# Editing a minibinder against a GCN5-related N-acetyltransferase

The binder covers a surface of a GCN5-related N-acetyltransferase from Methanofollis where a largely nonpolar helical face meets glycine-containing strands, with an acidic loop nearby. Every structure and outcome described here is computed, so the comparisons reflect predictions about the interface and not measured affinities.

Target sequence: MAEEIRAGGLSLVPGTAADLTADRTALSVSLGAVVPAEWPPADLADALPVFLAWLTADPASTGWNLWYVVAGGTLVGSCGFLGRPSAEGEVEIGYGVLPAFRGRGYATAAAGALIGWAFAHPEVRRVTAQADPENRPSVRVLEKIGFVPDGAGDEGCVRFVLAGPDAQAT

Starting minibinder, 71 residues: MAFRFLPYTDEEREIIEKREEKLRELLKMKPEENTEEQREKYRKAAAELLELAAELAESYERRRERKRSRR

Predicted complex (target, then binder):
Amino acid sequence: MAEEIRAGGLSLVPGTAADLTADRTALSVSLGAVVPAEWPPADLADALPVFLAWLTADPASTGWNLWYVVAGGTLVGSCGFLGRPSAEGEVEIGYGVLPAFRGRGYATAAAGALIGWAFAHPEVRRVTAQADPENRPSVRVLEKIGFVPDGAGDEGCVRFVLAGPDAQAT
Amino acid sequence: MAFRFLPYTDEEREIIEKREEKLRELLKMKPEENTEEQREKYRKAAAELLELAAELAESYERRRERKRSRR
Repeated sequence: MAEEIRAGGLSLVPGTAADLTADRTALSVSLGAVVPAEWPPADLADALPVFLAWLTADPASTGWNLWYVVAGGTLVGSCGFLGRPSAEGEVEIGYGVLPAFRGRGYATAAAGALIGWAFAHPEVRRVTAQADPENRPSVRVLEKIGFVPDGAGDEGCVRFVLAGPDAQAT
Repeated sequence: MAFRFLPYTDEEREIIEKREEKLRELLKMKPEENTEEQREKYRKAAAELLELAAELAESYERRRERKRSRR
């Protein structure tokens, strides 16, 4: 079962079906953190139905979906995967920090820590991401973590890849 | 910055709407009065929610897998 990850001044809390259905007050109690009025951002809100479907149908998939990013007792963002690793050992990461908390290194720290958690699983061979090349802050986060471009992604995005430690060692 | 999800089909949106309705029904049920009739209602609502979740999850994964195979 996935458990909270502590990374410097951040806590990453794996989402459950209950958390995803909670209102902001209940979520605040669950996380032990202030939930800003802007939560959830629109792009996360679009993804919540499928995250909830995966967690409801397969509770053991906890950790391969949404993670809440908490800094200093405040929910500042999210990161997570778009489902379990594929048969080929790929998992896709996403992340986002609420506007008021950007520019503080939170996305890089959260995504980096979560990637470390993923690579601790032997079935994970690489982590992928997609970013709009015009979204320079997101691309910069990927570059800082060590992702490299790996062709075209969906709808004008660039696909990025980070190979696992065993592949890098060879 | 965003999670990159495939847009839902009309069929998937219908599943989502049904699931949201069922979830609202489940959350309104008060377990304080633990009659057999209420337990049966909880079981039925939970089973329907699970079926709708599995249906959405399977539909979305099938489409995502097809898209990955075409790359």

The binder's N-terminal loop lies between the target's helical face and strands, while its two helices cover target P49, V50, A53, W54 and T56. Each variant is made from, and compared with, the best design so far, called the template.

## R19L and A54F

Binder R19, in the first helix, hydrogen-bonds to the backbone of target P49 and rests against P49, L52 and A53. Binder A54, in the second helix, grazes target A57. Together, R19L and A54F leave predicted binding essentially unchanged, and neither is kept.

Leucine retains only a faint contact with target L52, while phenylalanine settles against target A57. A gain at one site may offset a loss at the other.

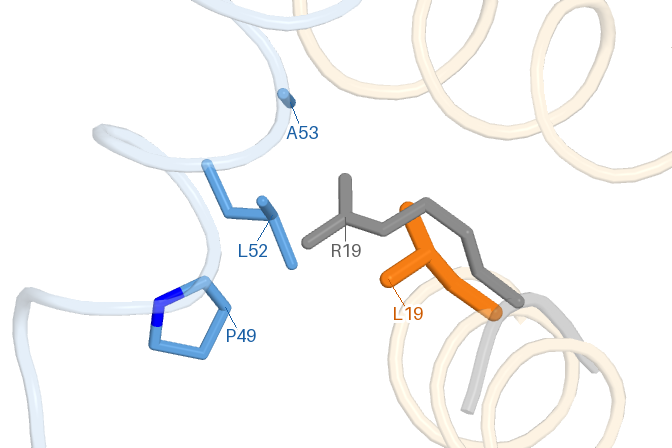
R19L beside target P49, L52 and A53, with the old side chain in gray, the new one in orange and target residues in blue. In every panel, a dashed line is a polar contact in that particular model; the text goes by what most predictions agree on, which may be fewer bonds.

## L56I and E61V

In the binder's second helix, L56 leans on target A53 and E61 just reaches target W54. The predicted effect of L56I with E61V is strongly negative, and the template stands.

No reliable bound arrangement emerges. Both new residues branch at the beta carbon, which may make the helix less favorable.

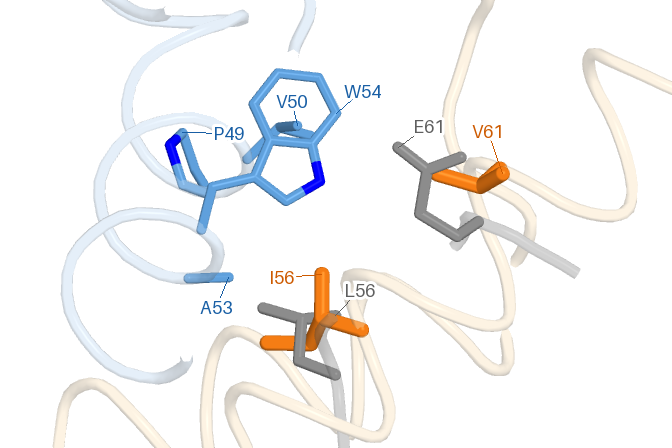
L56I and E61V with target P49, V50, A53 and W54.

## M1S and A54K

This variant edits binder M1, which lies against target G96, and binder A54, at the fringe of target A57. The pair is predicted to strengthen binding and enters the template.

Serine hydrogen-bonds to target D43, lysine remains marginal to the interface, and binder F3 gains contact with target S78. The new polar contact may help, though the edits' contributions cannot be separated.

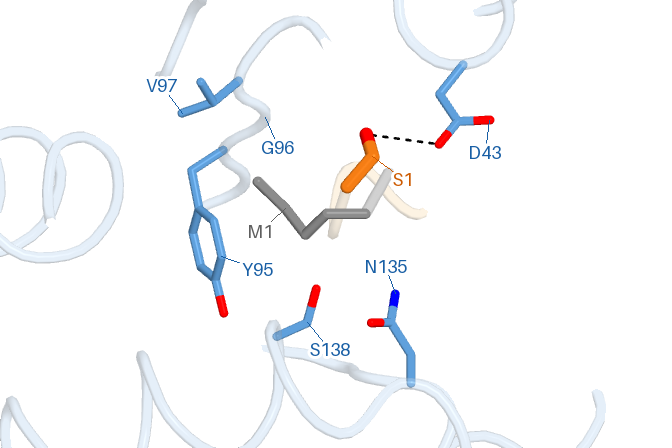
M1S among target D43, Y95, G96 and S138.

## Y8F and R19L

Binder Y8, in the N-terminal loop, hydrogen-bonds to the backbone of target D46 and V50 while covering P49 and V50. Binder R19 bonds to the backbone of target P49 and touches P49 and L52. With Y8F and R19L, the design is expected to be a weaker binder and is set aside.

Both replacements keep some nonpolar contact, but neither side chain can hydrogen-bond, a plausible cause of the decline. The salt bridge from binder K67 to target D154 also disappears.

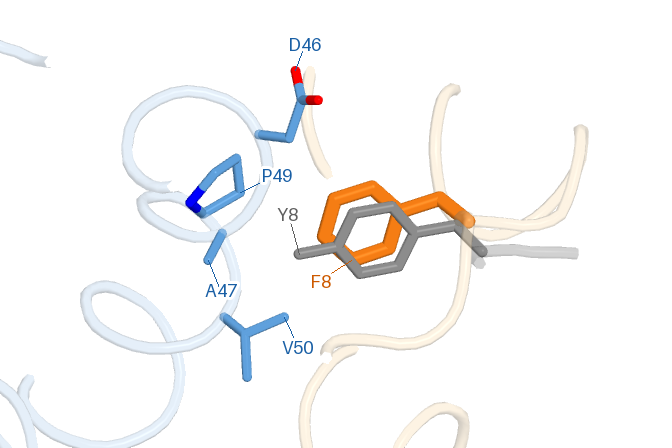
Y8F with target D46, A47, P49 and V50.

## Y8V

Here the only edit is at binder Y8, which bonds to the target's D46 and V50 backbone and lies over P49 and V50. Y8V is predicted to destabilize the complex greatly, so tyrosine stays.

Valine scarcely reaches target V50. The site appears to need tyrosine's reach, and probably its hydroxyl too.

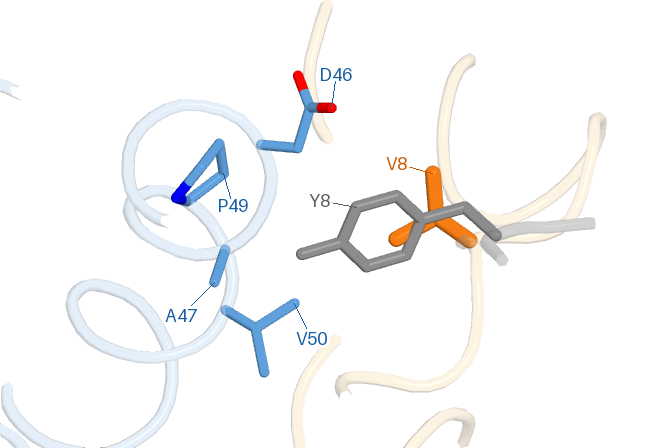
Y8V with target D46, A47, P49 and V50.

## I16F and A53F

Binder I16, in the first helix, contacts target P49, and binder A53, in the second, sits against target A53 and T56. Changing both to phenylalanine is predicted to diminish binding sharply, and both edits are dropped.

The variant cannot be placed on the target with confidence. One or both rings may be too bulky for the space between binder and target helices.

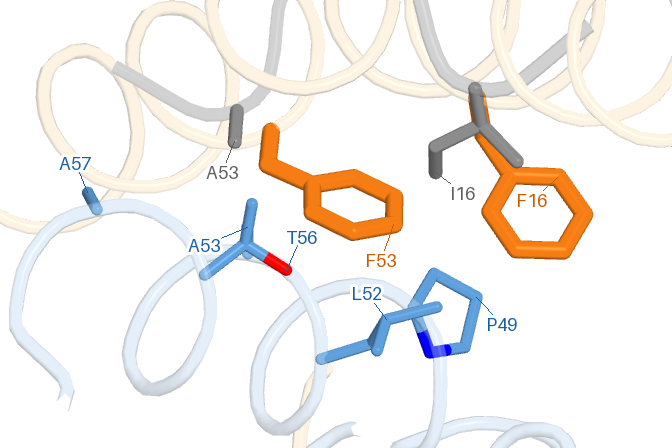
A53F and I16F, laid onto the template's pose, near target P49, A53 and T56.

## F5L

Binder F5, in the N-terminal loop, touches target A47, V50, F51, W54 and L82. F5L is predicted to stabilize the complex, and this variant becomes the template.

Leucine keeps only target A47 and V50, so the contacts do not explain the gain. A smaller nonpolar side chain may let the loop settle with less strain.

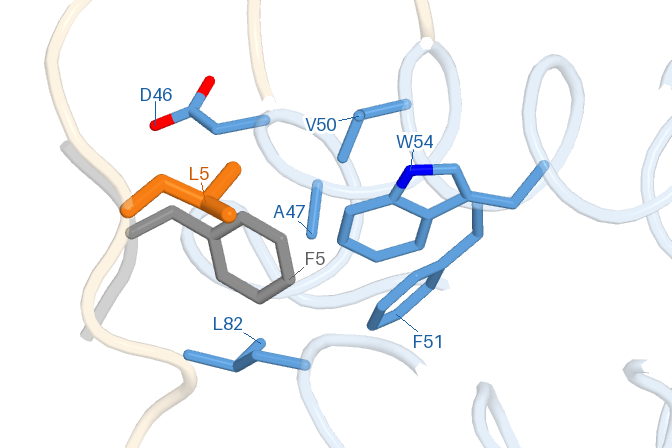
F5L among target A47, V50, F51, W54 and L82.

## S1Y, A2H and F3L

At the binder's tip, S1 makes a backbone hydrogen bond to target S138, while A2 touches target D43 and pairs with the backbone of target Y95. Binder F3 nestles among target L44, F51, C79, G80, L82 and G94. Editing all three has a large negative predicted effect, and the template is retained.

Tyrosine lies on target Y95 and G96, and histidine preserves the backbone pairing. Leucine, however, reaches only target F51 and L82. An underfilled pocket is a likely cause, although F3L is not tested alone.

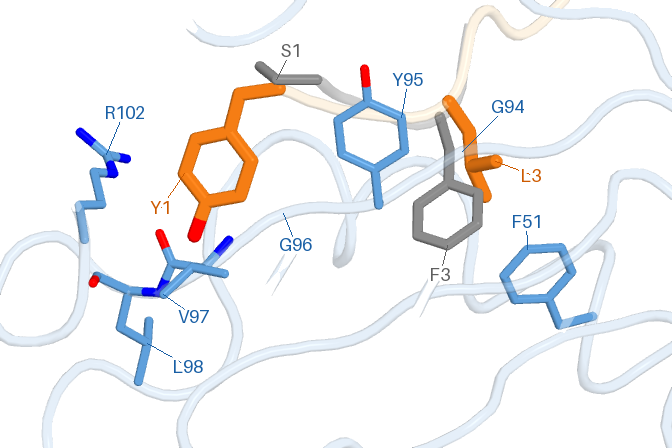
F3L and S1Y with target F51, G94, Y95 and G96.

## L5Y

Binder L5 rests on target A47 and V50. The L5Y variant is expected to be a much weaker binder, so leucine remains.

Tyrosine extends to target L44, F51, G94 and Y95 and hydrogen-bonds to the G94 backbone. The binder shifts, and its F3 loses target C79, G80 and L82. The two rings seem to compete for one pocket, at a cost the new bond does not repay.

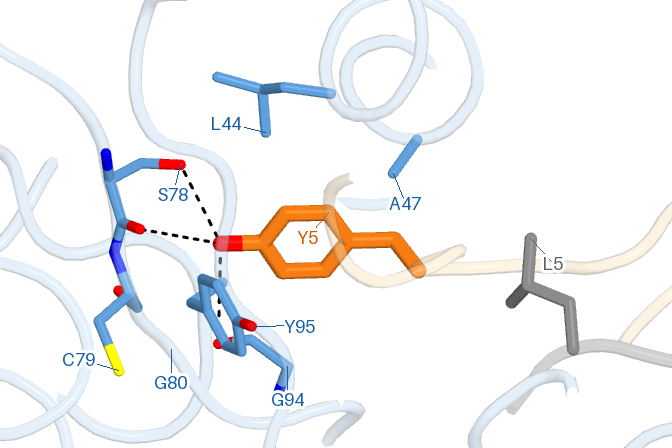
L5Y near target L44, C79, G80 and G94, with the old binder laid onto the new pose.

## L49I, A53M and R68K

Along the binder's second helix, L49 brushes target T56, A53 meets target A53 and T56, and R68 skims target S86 and E90. These edits are together predicted to weaken binding and are not kept.

Methionine adds target L52, isoleucine has no consistent partner, and lysine stays peripheral. Binder R19 loses its bond to target P49, suggesting that the longer methionine may disturb neighboring contacts.

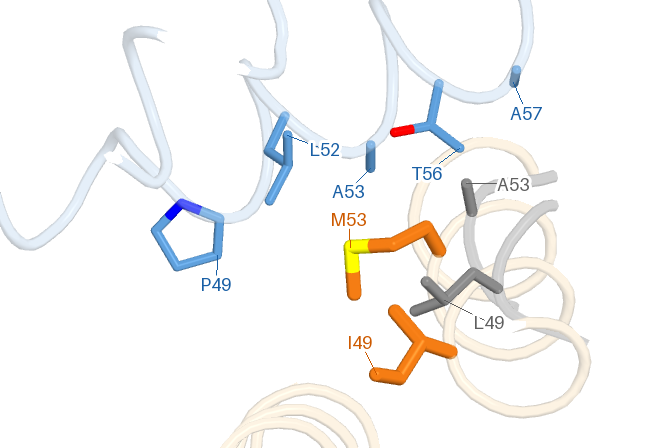
A53M and L49I with target P49, L52, A53 and T56.

## S1K and E61N

Binder S1 has a backbone hydrogen bond to target S138, and binder E61 only grazes target W54. S1K with E61N is predicted to boost binding, and both edits are carried forward.

Lysine lies against target D43, and asparagine hydrogen-bonds to target W54. Either a positive charge near the aspartate or a polar partner for the tryptophan could account for the gain.

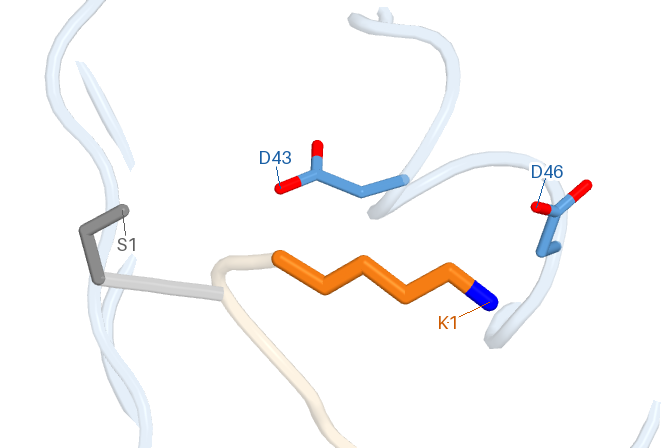
S1K near target D43 and D46, with the old binder laid onto the new pose.

## R4H, R64L and K67H

In the binder's loop, R4 contacts target Q130 and C157. Late in its second helix, R64 touches target L82 and bonds to its backbone, while K67 forms a salt bridge with target D154. The predicted effect of the three edits is positive, and all join the template.

Binder H4 hydrogen-bonds to the backbone of target Q130, and H67 to target D154. Binder L64 hardly reaches target L82, but binder R68 takes over the backbone bond. This rearranged polar network may fit better, though no single edit can be credited.

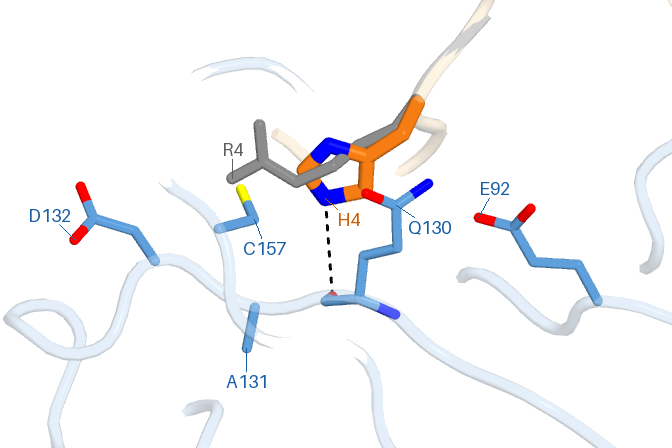
R4H with target E92, Q130 and C157.

## A53V and S59E

Binder A53 faces target A53 and T56, whereas binder S59, on the same helix, has no lasting target contact. A53V with S59E is predicted to weaken binding severely, leaving the template in place.

Valine keeps alanine's partners and glutamate finds none, but binder L5, R19 and L50 lose contact with target D46, A53 and T56, respectively. Valine may wedge the helices apart, although the added charge could also matter.

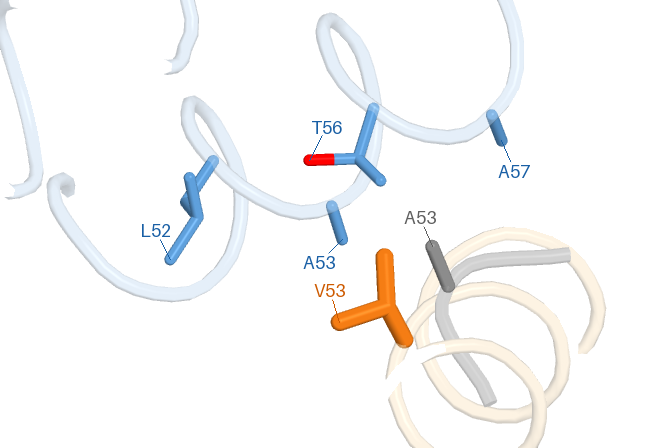
A53V with target L52, A53, T56 and A57.

## K1S and E20F

Binder K1 now lightly touches target D43 and E155, while E20, in the binder's first helix, has no regular target partner. The combination of K1S and E20F is predicted to destabilize the complex markedly and is discarded.

The bound arrangement is too uncertain for contacts to explain this. Serine served at position 1 in earlier templates, which casts some suspicion on E20F.

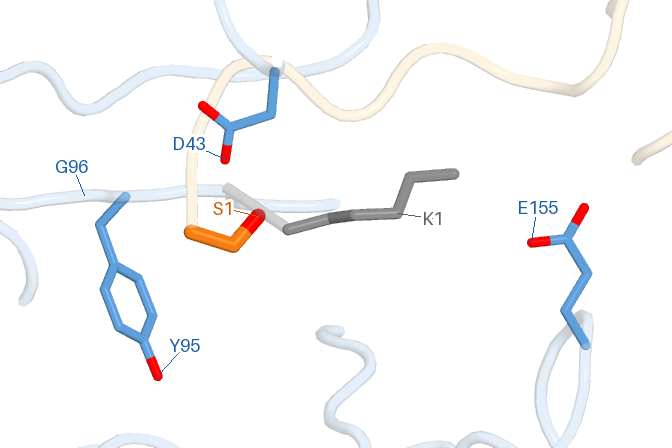
K1S, laid onto the template's pose, near target D43, Y95, G96 and E155.

## K1S, E20F and R63Q

The same pair now comes with R63Q in the second helix. Of binder K1, E20 and R63, only K1 has even a slight regular contact, with target D43 and E155. This variant is expected to be a far weaker binder than the template and is not adopted.

Again there is no dependable placement. R63Q does not rescue the pair, and its own effect remains unknown.

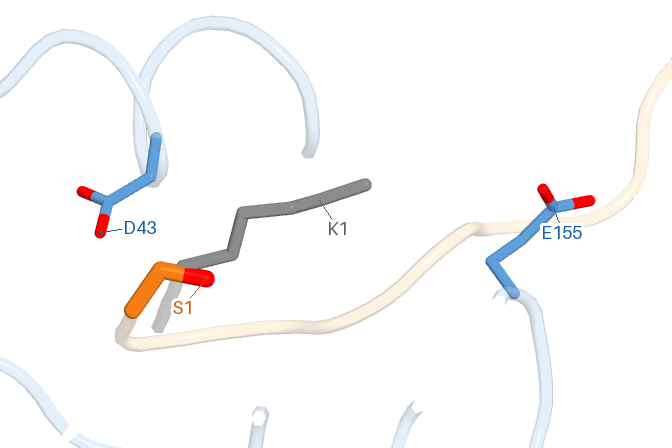
K1S with target D43 and E155.

## R19L and A53V

Binder R19 bonds to the backbone of target P49 and lies along L52 and A53, while binder A53 meets target A53 and T56. R19L with A53V is predicted to diminish binding, so the template is unchanged.

Leucine only brushes target L52, which valine now contacts, and binder Y8 loses its bond to target V50. As with the other enlargements of binder A53, extra bulk may unsettle the interface, but the loss of arginine could contribute.

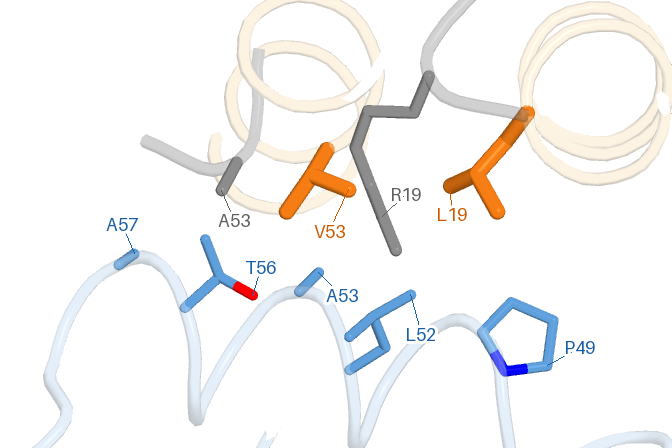
A53V and R19L with target P49, L52, A53 and T56.

## Y8M, I16A and A57V

Binder Y8 bonds to the backbone of target D46 and V50, binder I16 covers target P49, and binder A57 touches target A53. The predicted effect of replacing all three is negative, and the edits are left behind.

Methionine contacts target P49 and V50 without tyrosine's hydrogen bonds, alanine nearly loses target P49, and valine adds target W54. The losses at binder positions 8 and 16 plausibly outweigh that added contact.

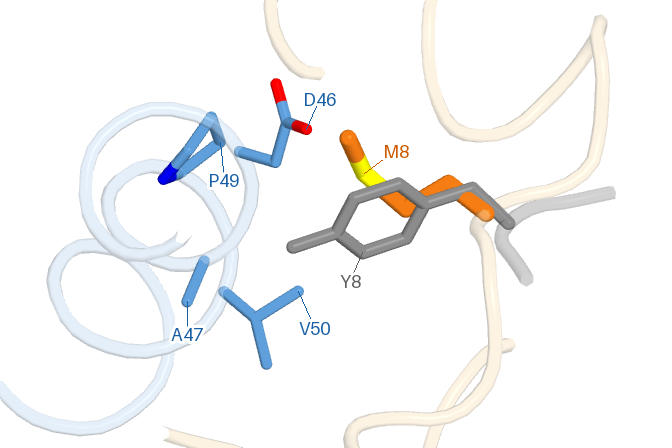
Y8M with target D46, A47, P49 and V50.

## M1K, R4H, F5L, A54K, E61N, R64L and K67H together

The best design overall is the template established by R4H, R64L and K67H, which carries these seven edits relative to the start. It is expected to be a far stronger binder than the starting design, and its interface is predicted with confidence.

Final sequence: KAFHLLPYTDEEREIIEKREEKLRELLKMKPEENTEEQREKYRKAAAELLELAKELAESYNRRLERHRSRR

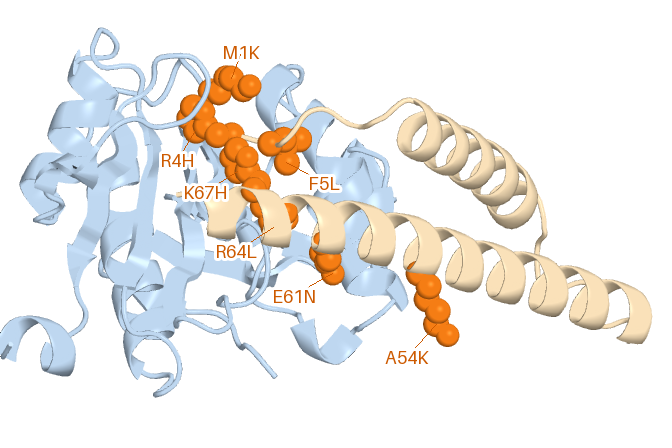
The whole final complex, with the target in pale blue, the binder in pale orange and side chains that differ from the start as orange spheres.

## What this target wants from a binder

The predictions favor an N-terminal loop anchored by an aromatic ring at binder position 3, in the pocket around target L44, F51 and L82, and by tyrosine at position 8, bonding to the backbone of target D46 and V50. Between them, position 5 does best with leucine, a modest nonpolar side chain. The evidence is clearest at positions 5 and 8, where edits are tested alone.

Along the helices, the favored binder keeps nonpolar I16, L50 and L56, aromatic Y60 and a small A53 against the target's helical face. Polar residues complete the modelled interface: binder H4, N61, H67 and R68 hydrogen-bond to target Q130, W54, D154 and L82, respectively. Binder R19 bonds to target P49, though its loss is tolerated alongside A54F.

The predictions argue against tyrosine at binder position 5 and against replacing Y8. With less certainty, because these edits come in combinations, they also disfavor shrinking binder F3, enlarging binder A53, placing phenylalanine at position 16 or 20, and pairing beta-branched residues at positions 56 and 61.